# Design review of a minibinder for a Brevibacterium cupin domain protein

The target is the (S)-ureidoglycine aminohydrolase cupin domain-containing protein from Brevibacterium.

Target sequence: MSATEPIDTHEFPLDHEPVENWQRLEPAASAQEDSPTDRTLSETTTAFAELGTIAGAEYGLWEMSAGTMRDVEGDEVFLVISGTGRIEFDEPSRTDIELAPGSLVRLEEGMKTRWYTDDAPLRKLFIAPGEDGRVAPSPASDGQRALRQDS

Starting binder sequence: MEKAKKLAEILASKGLSPSESRAAKKEAVKVLGEETPDYSLDEQRDMAAEILALFNEVHREYMRRQAQ

Co-folded model of the target and the binder:
Amino acid sequence: MSATEPIDTHEFPLDHEPVENWQRLEPAASAQEDSPTDRTLSETTTAFAELGTIAGAEYGLWEMSAGTMRDVEGDEVFLVISGTGRIEFDEPSRTDIELAPGSLVRLEEGMKTRWYTDDAPLRKLFIAPGEDGRVAPSPASDGQRALRQDS
Amino acid sequence: MEKAKKLAEILASKGLSPSESRAAKKEAVKVLGEETPDYSLDEQRDMAAEILALFNEVHREYMRRQAQ
Repeated sequence: MSATEPIDTHEFPLDHEPVENWQRLEPAASAQEDSPTDRTLSETTTAFAELGTIAGAEYGLWEMSAGTMRDVEGDEVFLVISGTGRIEFDEPSRTDIELAPGSLVRLEEGMKTRWYTDDAPLRKLFIAPGEDGRVAPSPASDGQRALRQDS
Repeated sequence: MEKAKKLAEILASKGLSPSESRAAKKEAVKVLGEETPDYSLDEQRDMAAEILALFNEVHREYMRRQAQ
């Protein structure tokens, strides 16, 4: 068995990519008409790395550059590693959450959110469950027996 | 045309790890963005939510059946 080497979550290299167009708060064309020398305005980017799984749940790192975005969330828990910002909830409506290193947040599948990351990138460690977490009762009981059990 | 919905159903109807599921959802929503360039950003997010909900529903049912 190979040795398990710890991961430095602060320094782990992440490759950023621009958010999808639907994730912008403002249309990209509108933002790019501010100035000919405006280098497309520090466009919001995100980065993602899967670090592993545990009991079917995925855990990994996600990072958002300084900026804004909208998103539709999956079921997860996350811990902010670095950076500050906030989350606004459009649906269902919830109290804004201020984000800082150490913030532990639970997001639910289907939440429509807006993220605001301050001057430094916001990095989070997330844990997201697998899709089979809510299994209907089996014919015999709730025990998981055999490879494929009918519920 | 609802290419993104069809793709979501196809991609969700197979065994996927959590990370594969995340990637498949991203692919389906990307196709949605390519199909709907004239929609407002609010409309696109609502449609993305719809695609993601469909994906999750189909995938849960697939995984439930496979556990049978």

All structures and changes in binding described here are computational predictions, not experimental measurements.

Candidate 1. Leu41Asn, in the binder's third helix, sharply reduced predicted binding. Leucine had rested against the target's Asn21, Arg24, Glu26 and Pro27, with its backbone hydrogen-bonded to Arg70. The variant could not be placed reliably, perhaps because a polar amide is a poor substitute for leucine's nonpolar surface. The starting design remained the current lead.

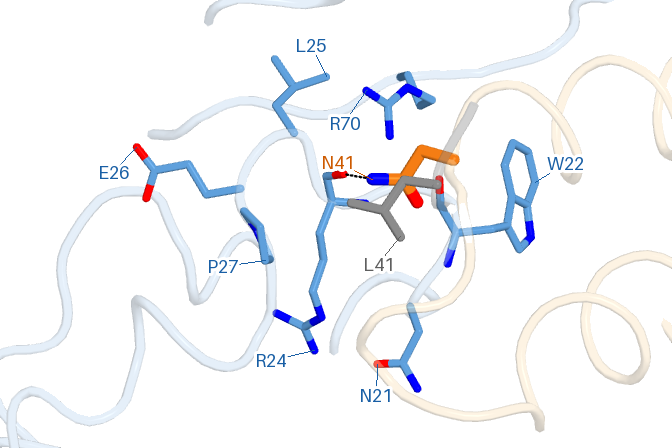
Leu41Asn near target Asn21, Arg24, Glu26, Pro27 and Arg70, with the old side chain gray, the new one orange and target residues blue. These views use one predicted model apiece and draw its polar contacts as dashes; the text follows the consensus of the predictions, so the two can differ.

Candidate 2. With Lys26Arg, Asp42Glu and Ala49Ile, predicted affinity fell. Lys26 in the second helix and Asp42 in the third had formed salt bridges with the target's Glu17 and Arg70, while Ala49 lay against its Val72. The changes preserved charge but added size. No dependable binding arrangement emerged, and the cause could not be narrowed to one change.

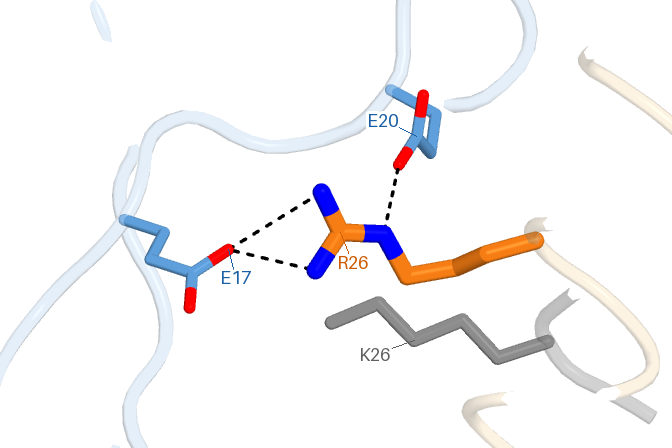
Lys26Arg with target Glu17 and Glu20.

Candidate 3. Val29Leu, in the second helix, improved predicted binding. Both side chains touched the target's Trp22, so the gain involved no new partner. Leucine reaches farther and probably covered the tryptophan ring better, and it also tends to suit helices better than valine. This candidate became the current lead.

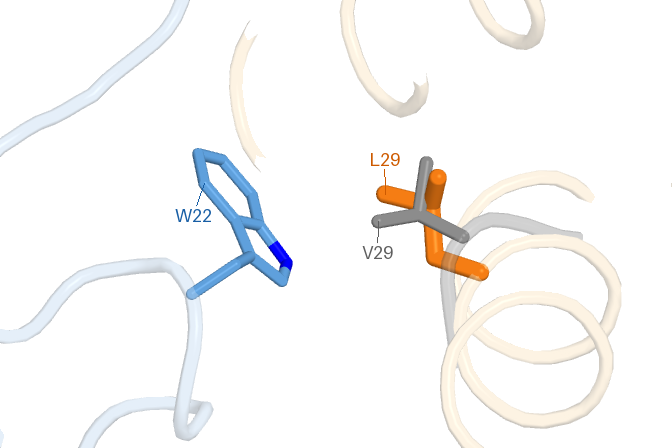
Val29Leu beside target Trp22.

Candidate 4. The combination of Lys30Arg, Arg45Leu and Arg60Ser ranked lower than the current lead. Leu45, in the third helix, still met the target's Trp22, Arg70, Val72 and Lys112 but gave up arginine's salt bridge with Asp90. Arg30 touched the target's Glu20 without the former salt bridge, and Ser60 lost the one to Glu109. The binder also shifted. Losing these charge pairs together may have explained the decline.

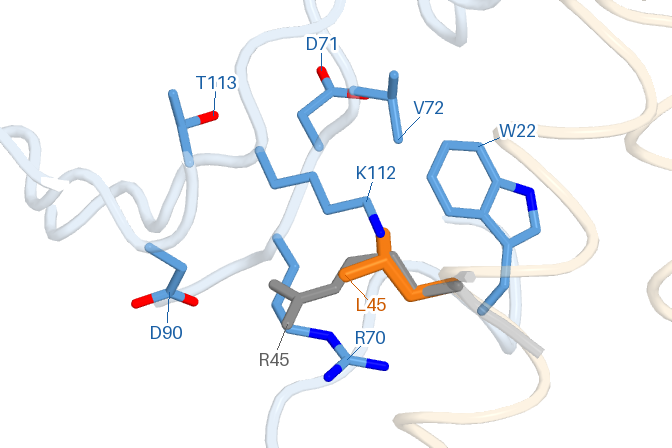
Arg45Leu among target Trp22, Arg70, Val72, Asp90 and Lys112.

Candidate 5. Predicted affinity fell with Arg22Tyr, in the second helix. Arginine had leaned on the target's Phe48. Tyrosine also reached Trp62 and Phe126 and made backbone hydrogen bonds with Glu50 and Glu58. However, the binder moved, separating its Pro18 from the target's Glu58 and its Leu41 from Arg24. The new aromatic contacts apparently did not repay that disturbance.

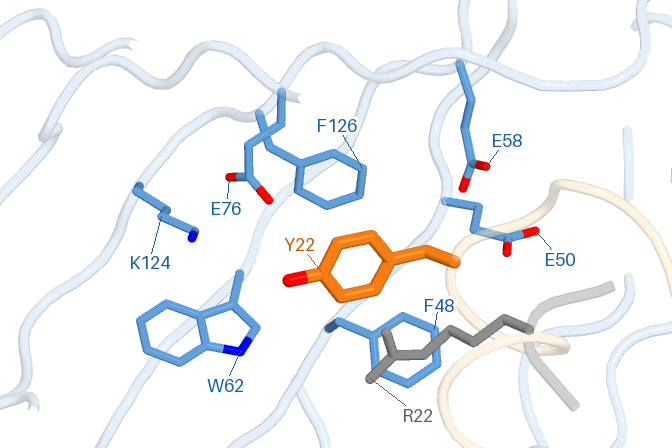
Arg22Tyr near target Phe48, Glu50, Glu58, Trp62 and Phe126.

Candidate 6. Leu29Ala caused a large drop in predicted binding. Leucine had lain against the target's Trp22, and with only a methyl group in its place the complex became uncertain. Alanine favors helices, so lost contact was a likelier explanation than a weakened helix. The order of leucine, then valine, then alanine suggested that nonpolar reach mattered here.

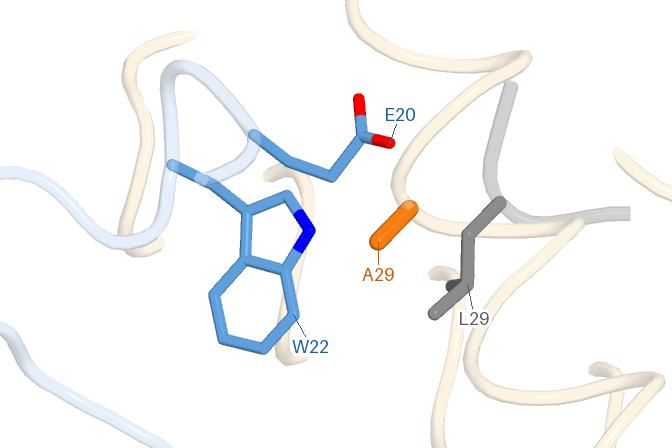
Leu29Ala laid onto the earlier design's pose, with target Glu20 and Trp22.

Candidate 7. Leu16Phe, Leu29Glu and Ala49Val together ranked much lower, with no trustworthy placement on the target. Leu16, in a binder loop, had only grazed the target's Glu131, whereas Leu29 and Ala49 had met Trp22 and Val72. Replacing the leucine beside the tryptophan with a charged group was a plausible cause, although crowding at position 49 could also have contributed.

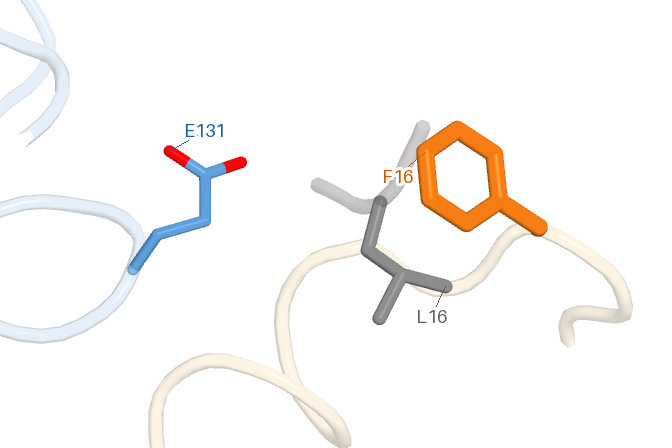
Leu16Phe laid onto the earlier design's pose, near target Glu131.

Candidate 8. Predicted binding was greatly reduced by Lys25Arg, Gln44Met and Arg45Ser. Lys25, in the second helix, had no persistent partner, but Gln44 and Arg45 had both touched the target's Trp22. Serine is too short to span the surface that arginine covered, which may be why no clear binding arrangement was found. The separate effects remained unknown.

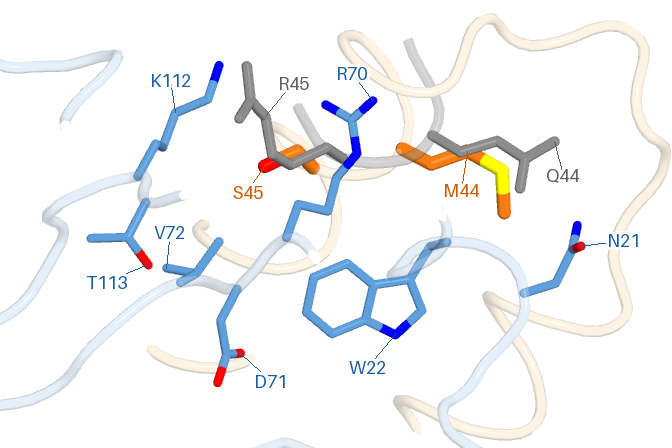
Arg45Ser and Gln44Met near target Trp22, Arg70, Val72 and Lys112.

Candidate 9. Arg45Lys alone made predicted affinity fall steeply and left the binder's position unresolved. Arginine had contacted the target's Trp22, Arg70, Val72 and Lys112 and paired with Asp90, despite the nearby positive charges of Arg70 and Arg114. Lysine kept the charge but lacked the broad, flat guanidinium group. Shape and hydrogen-bonding geometry therefore seemed to matter more than simply being positive.

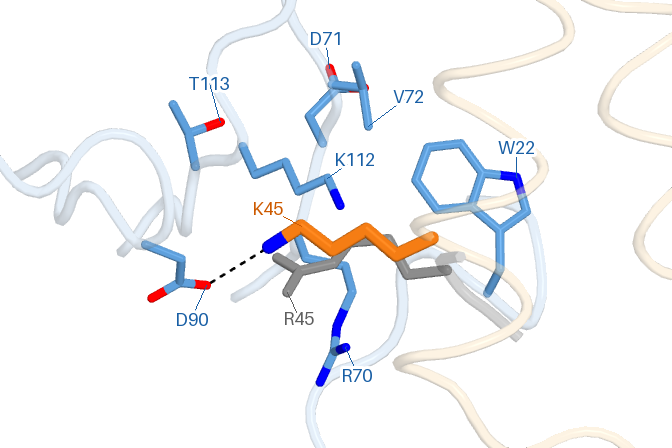
Arg45Lys among target Trp22, Arg70, Val72, Asp90 and Lys112.

Candidate 10. With Leu41Glu, Arg45Tyr and Leu52Ile, all in the third helix, the design ranked lower. Tyr45 lost the salt bridge to the target's Asp90 but hydrogen-bonded to the backbone of Asp71, and Ile52 stayed against Val72. Glu41 made a backbone hydrogen bond to Arg70 but lost leucine's contacts with Asn21, Arg24, Glu26 and Pro27. The binder shifted, and its Pro18, Arg22 and Lys26 left their partners. The tyrosine's own effect could not be separated from these losses.

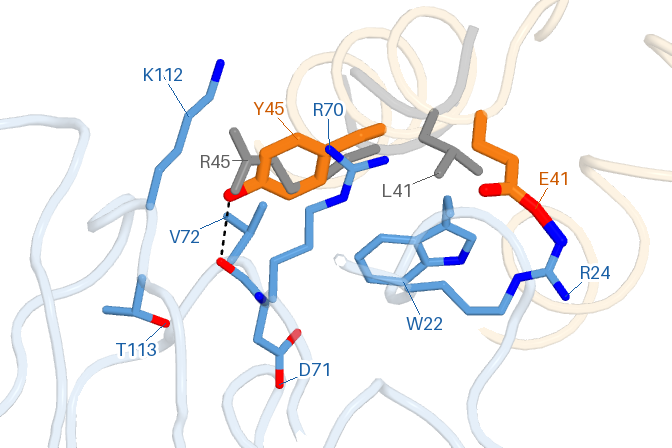
Arg45Tyr and Leu41Glu near target Trp22, Arg24, Arg70, Asp71 and Val72.

Candidate 11. Arg22Phe reduced predicted binding substantially. Like tyrosine, phenylalanine kept the contact with the target's Phe48 and added Trp62, Phe126 and a backbone hydrogen bond with Glu50. Again the binder moved, its Pro18 leaving Glu58 and its Leu41 leaving Arg24. Either ring seemed to engage this aromatic patch at the expense of the wider fit.

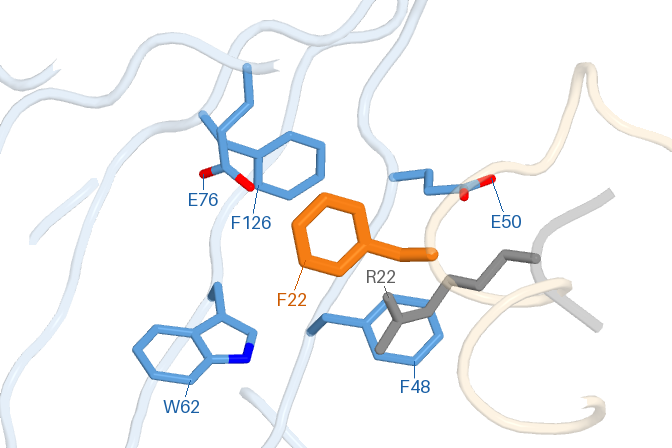
Arg22Phe near target Phe48, Glu50, Trp62 and Phe126.

Candidate 12. Predicted affinity fell markedly with Leu41Asp, Asn56Leu and Met63Trp, and the modelled complex was unreliable. Aspartate put a short, charged group where leucine had met the target's Glu26 and Pro27. Leu56 could not reproduce asparagine's side-chain hydrogen bond to the target's Glu109, while Met63 had only brushed Val135. The result echoed Leu41Asn, though any of these third-helix changes could have contributed.

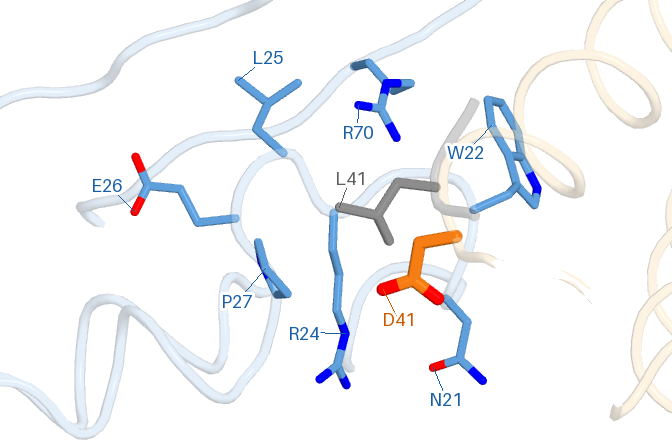
Leu41Asp near target Asn21, Arg24, Glu26, Pro27 and Arg70.

Candidate 13. Ala8Val, Pro37Lys and Arg45Tyr greatly improved predicted binding, and this candidate became the current lead. Positions 8, in the first helix, and 37, in a loop, had no lasting target contact before or after. With the binder repositioned, Tyr45 lay against the target's Trp22, Arg70, Asp71, Val72 and Lys112 and hydrogen-bonded to the backbones of Asp71 and Thr113. A neutral ring with a hydroxyl plausibly filled the site while avoiding repulsion from Arg70 and Arg114. Unlike candidate 10, this design retained Leu41 and Leu52. Tyrosine was the likeliest contributor, but the other changes could have helped indirectly.

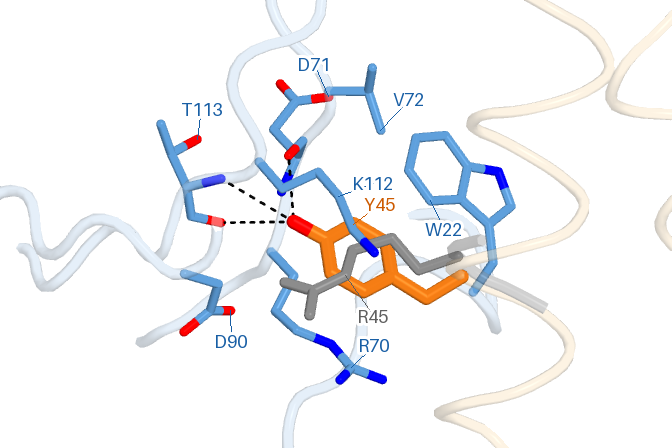
Arg45Tyr among target Trp22, Arg70, Asp71, Val72, Lys112 and Thr113.

Candidate 14. Asp42Phe ranked far below the current lead. Aspartate's salt bridge with the target's Arg70 gave way to a glancing contact, and the binder's Leu41 lost its backbone hydrogen bond to the same arginine. New contacts from the binder's Tyr45 to Asp90 and Ala49 to Lys112 did not compensate. Arg70 appeared to need an acidic partner here.

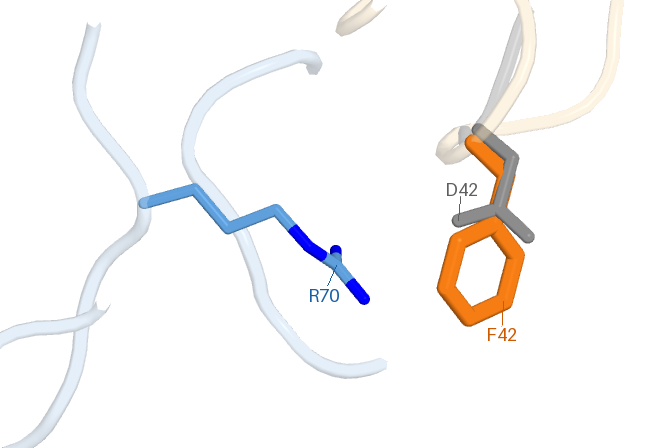
Asp42Phe beside target Arg70.

Candidate 15. Leu29Gln, Leu41Lys and Arg60Glu brought a steep fall in predicted affinity. Gln29 still touched the target's Trp22, but with a more polar side chain. Lys41 met Asn21 and Trp22 while losing Arg24, Glu26 and Pro27, and the charge reversal at position 60 removed the salt bridge to Glu109. As the binder shifted, its Arg22 also lost a salt bridge that the current lead made with the target's Glu58. Several losses probably added up.

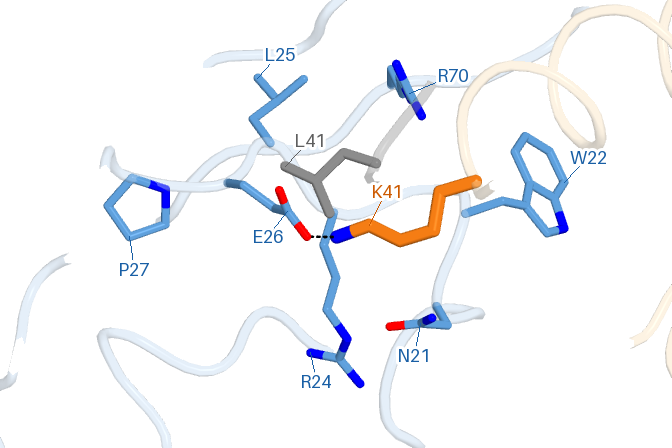
Leu41Lys near target Asn21, Trp22, Arg24, Glu26 and Pro27.

Candidate 16. Predicted binding was much reduced with Asp46Glu, Ala48Leu and Ala49Leu, which gave no convincing complex. In the third helix, Asp46 had paired with the target's Lys112, and the alanines had sat against Trp22 and Val72. Larger side chains may have held the helix away from the surface. This fitted the other enlargements at position 49, though none was tested alone.

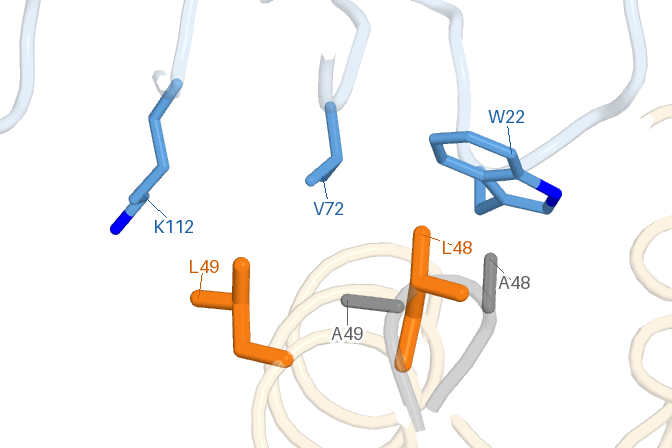
Ala48Leu and Ala49Leu near target Trp22, Val72 and Lys112.

Candidate 17. The design with Pro18Lys, Leu29Met and His59Tyr ranked much lower. Pro18, in the second helix, had rested on the target's Glu58, whereas lysine only skimmed Thr53 and Glu131. Met29 and Tyr59 kept their respective partners, Trp22 and Glu131, but the binder moved and its Ala49 left Val72. Losing the compact, rigid proline may have unsettled the fit, although the contacts did not single out a cause.

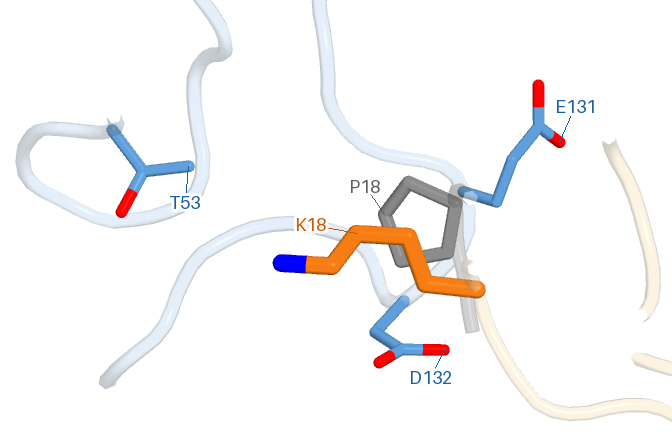
Pro18Lys near target Thr53, Glu131 and Asp132, with the old binder laid onto the new pose.

Candidate 18. Arg22Met sharply lowered predicted affinity. Methionine touched the target's Phe48 and Phe126, but only a backbone hydrogen bond replaced the salt bridge with Glu58. The binder shifted, its Pro18 losing Glu58 and its Leu41 losing Arg24 and Glu26. Since a flexible nonpolar chain behaved much like the rings, arginine probably helped hold the binder in its favored orientation.

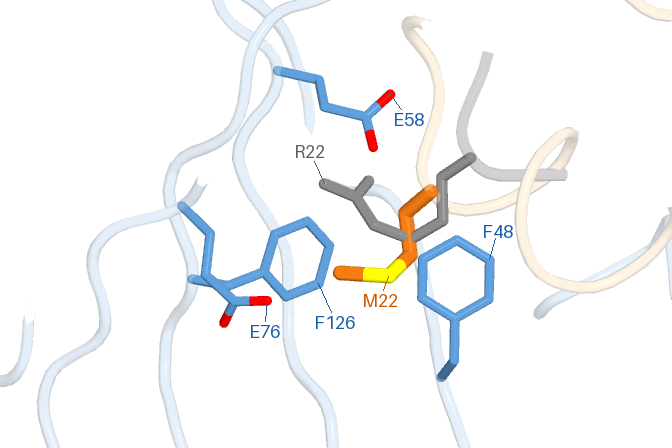
Arg22Met near target Phe48, Glu58 and Phe126, with the old binder laid onto the new pose.

Candidate 19. With Tyr45Glu, predicted binding was strongly reduced. Glutamate gained a salt bridge to the target's Arg70 and still touched Trp22 and Lys112, but lost Val72 and the hydrogen bonds to the Asp71 and Thr113 backbones. The binder moved, and its Leu41 lost the backbone bond to Arg70. A charge pair apparently could not replace the ring and its hydroxyl.

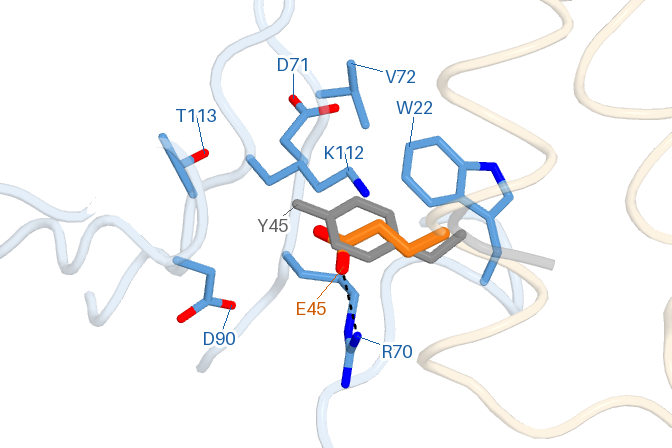
Tyr45Glu among target Trp22, Arg70, Asp71, Val72, Lys112 and Thr113.

Candidate 13 was the best design overall, carrying Ala8Val, Val29Leu, Pro37Lys and Arg45Tyr. It ranked far above the start, and its interface was predicted with confidence.

Final binder sequence: MEKAKKLVEILASKGLSPSESRAAKKEALKVLGEETKDYSLDEQYDMAAEILALFNEVHREYMRRQAQ

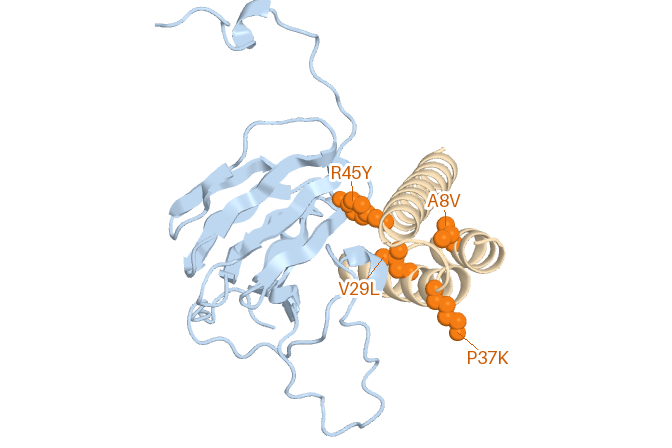
The whole final complex, with the target pale blue, the binder pale orange and side chains that differ from the start as orange spheres.

The predictions favor a binder that covers the target's Trp22 and Val72 closely and pairs with the surrounding charges. Binder position 45 appears to suit tyrosine, whose broad ring contacts both residues while the residue hydrogen-bonds to the target backbone. Leucine is favored at 29, against Trp22, and at 41, against the Arg24 to Pro27 loop. Alanine looks safest at 48 and 49, although that evidence comes only from combined changes.

Around this core, single changes support keeping the binder's Asp42 opposite the target's Arg70, and its Arg22 beside Phe48 and Glu58. The binder's Lys26, Asp46 and Arg60 supply further salt bridges, to Glu17, Lys112 and Glu109. Their individual value was not isolated, nor was that of the binder's Pro18, Gln44, Leu52, Asn56 or His59.

The predictions argue against polar or charged residues at 41, a shorter side chain at 29, lysine or glutamate at 45, and aromatic or nonpolar replacements at 22. Extra local contacts are not worth pursuing when they pull the rest of the binder away from its partners.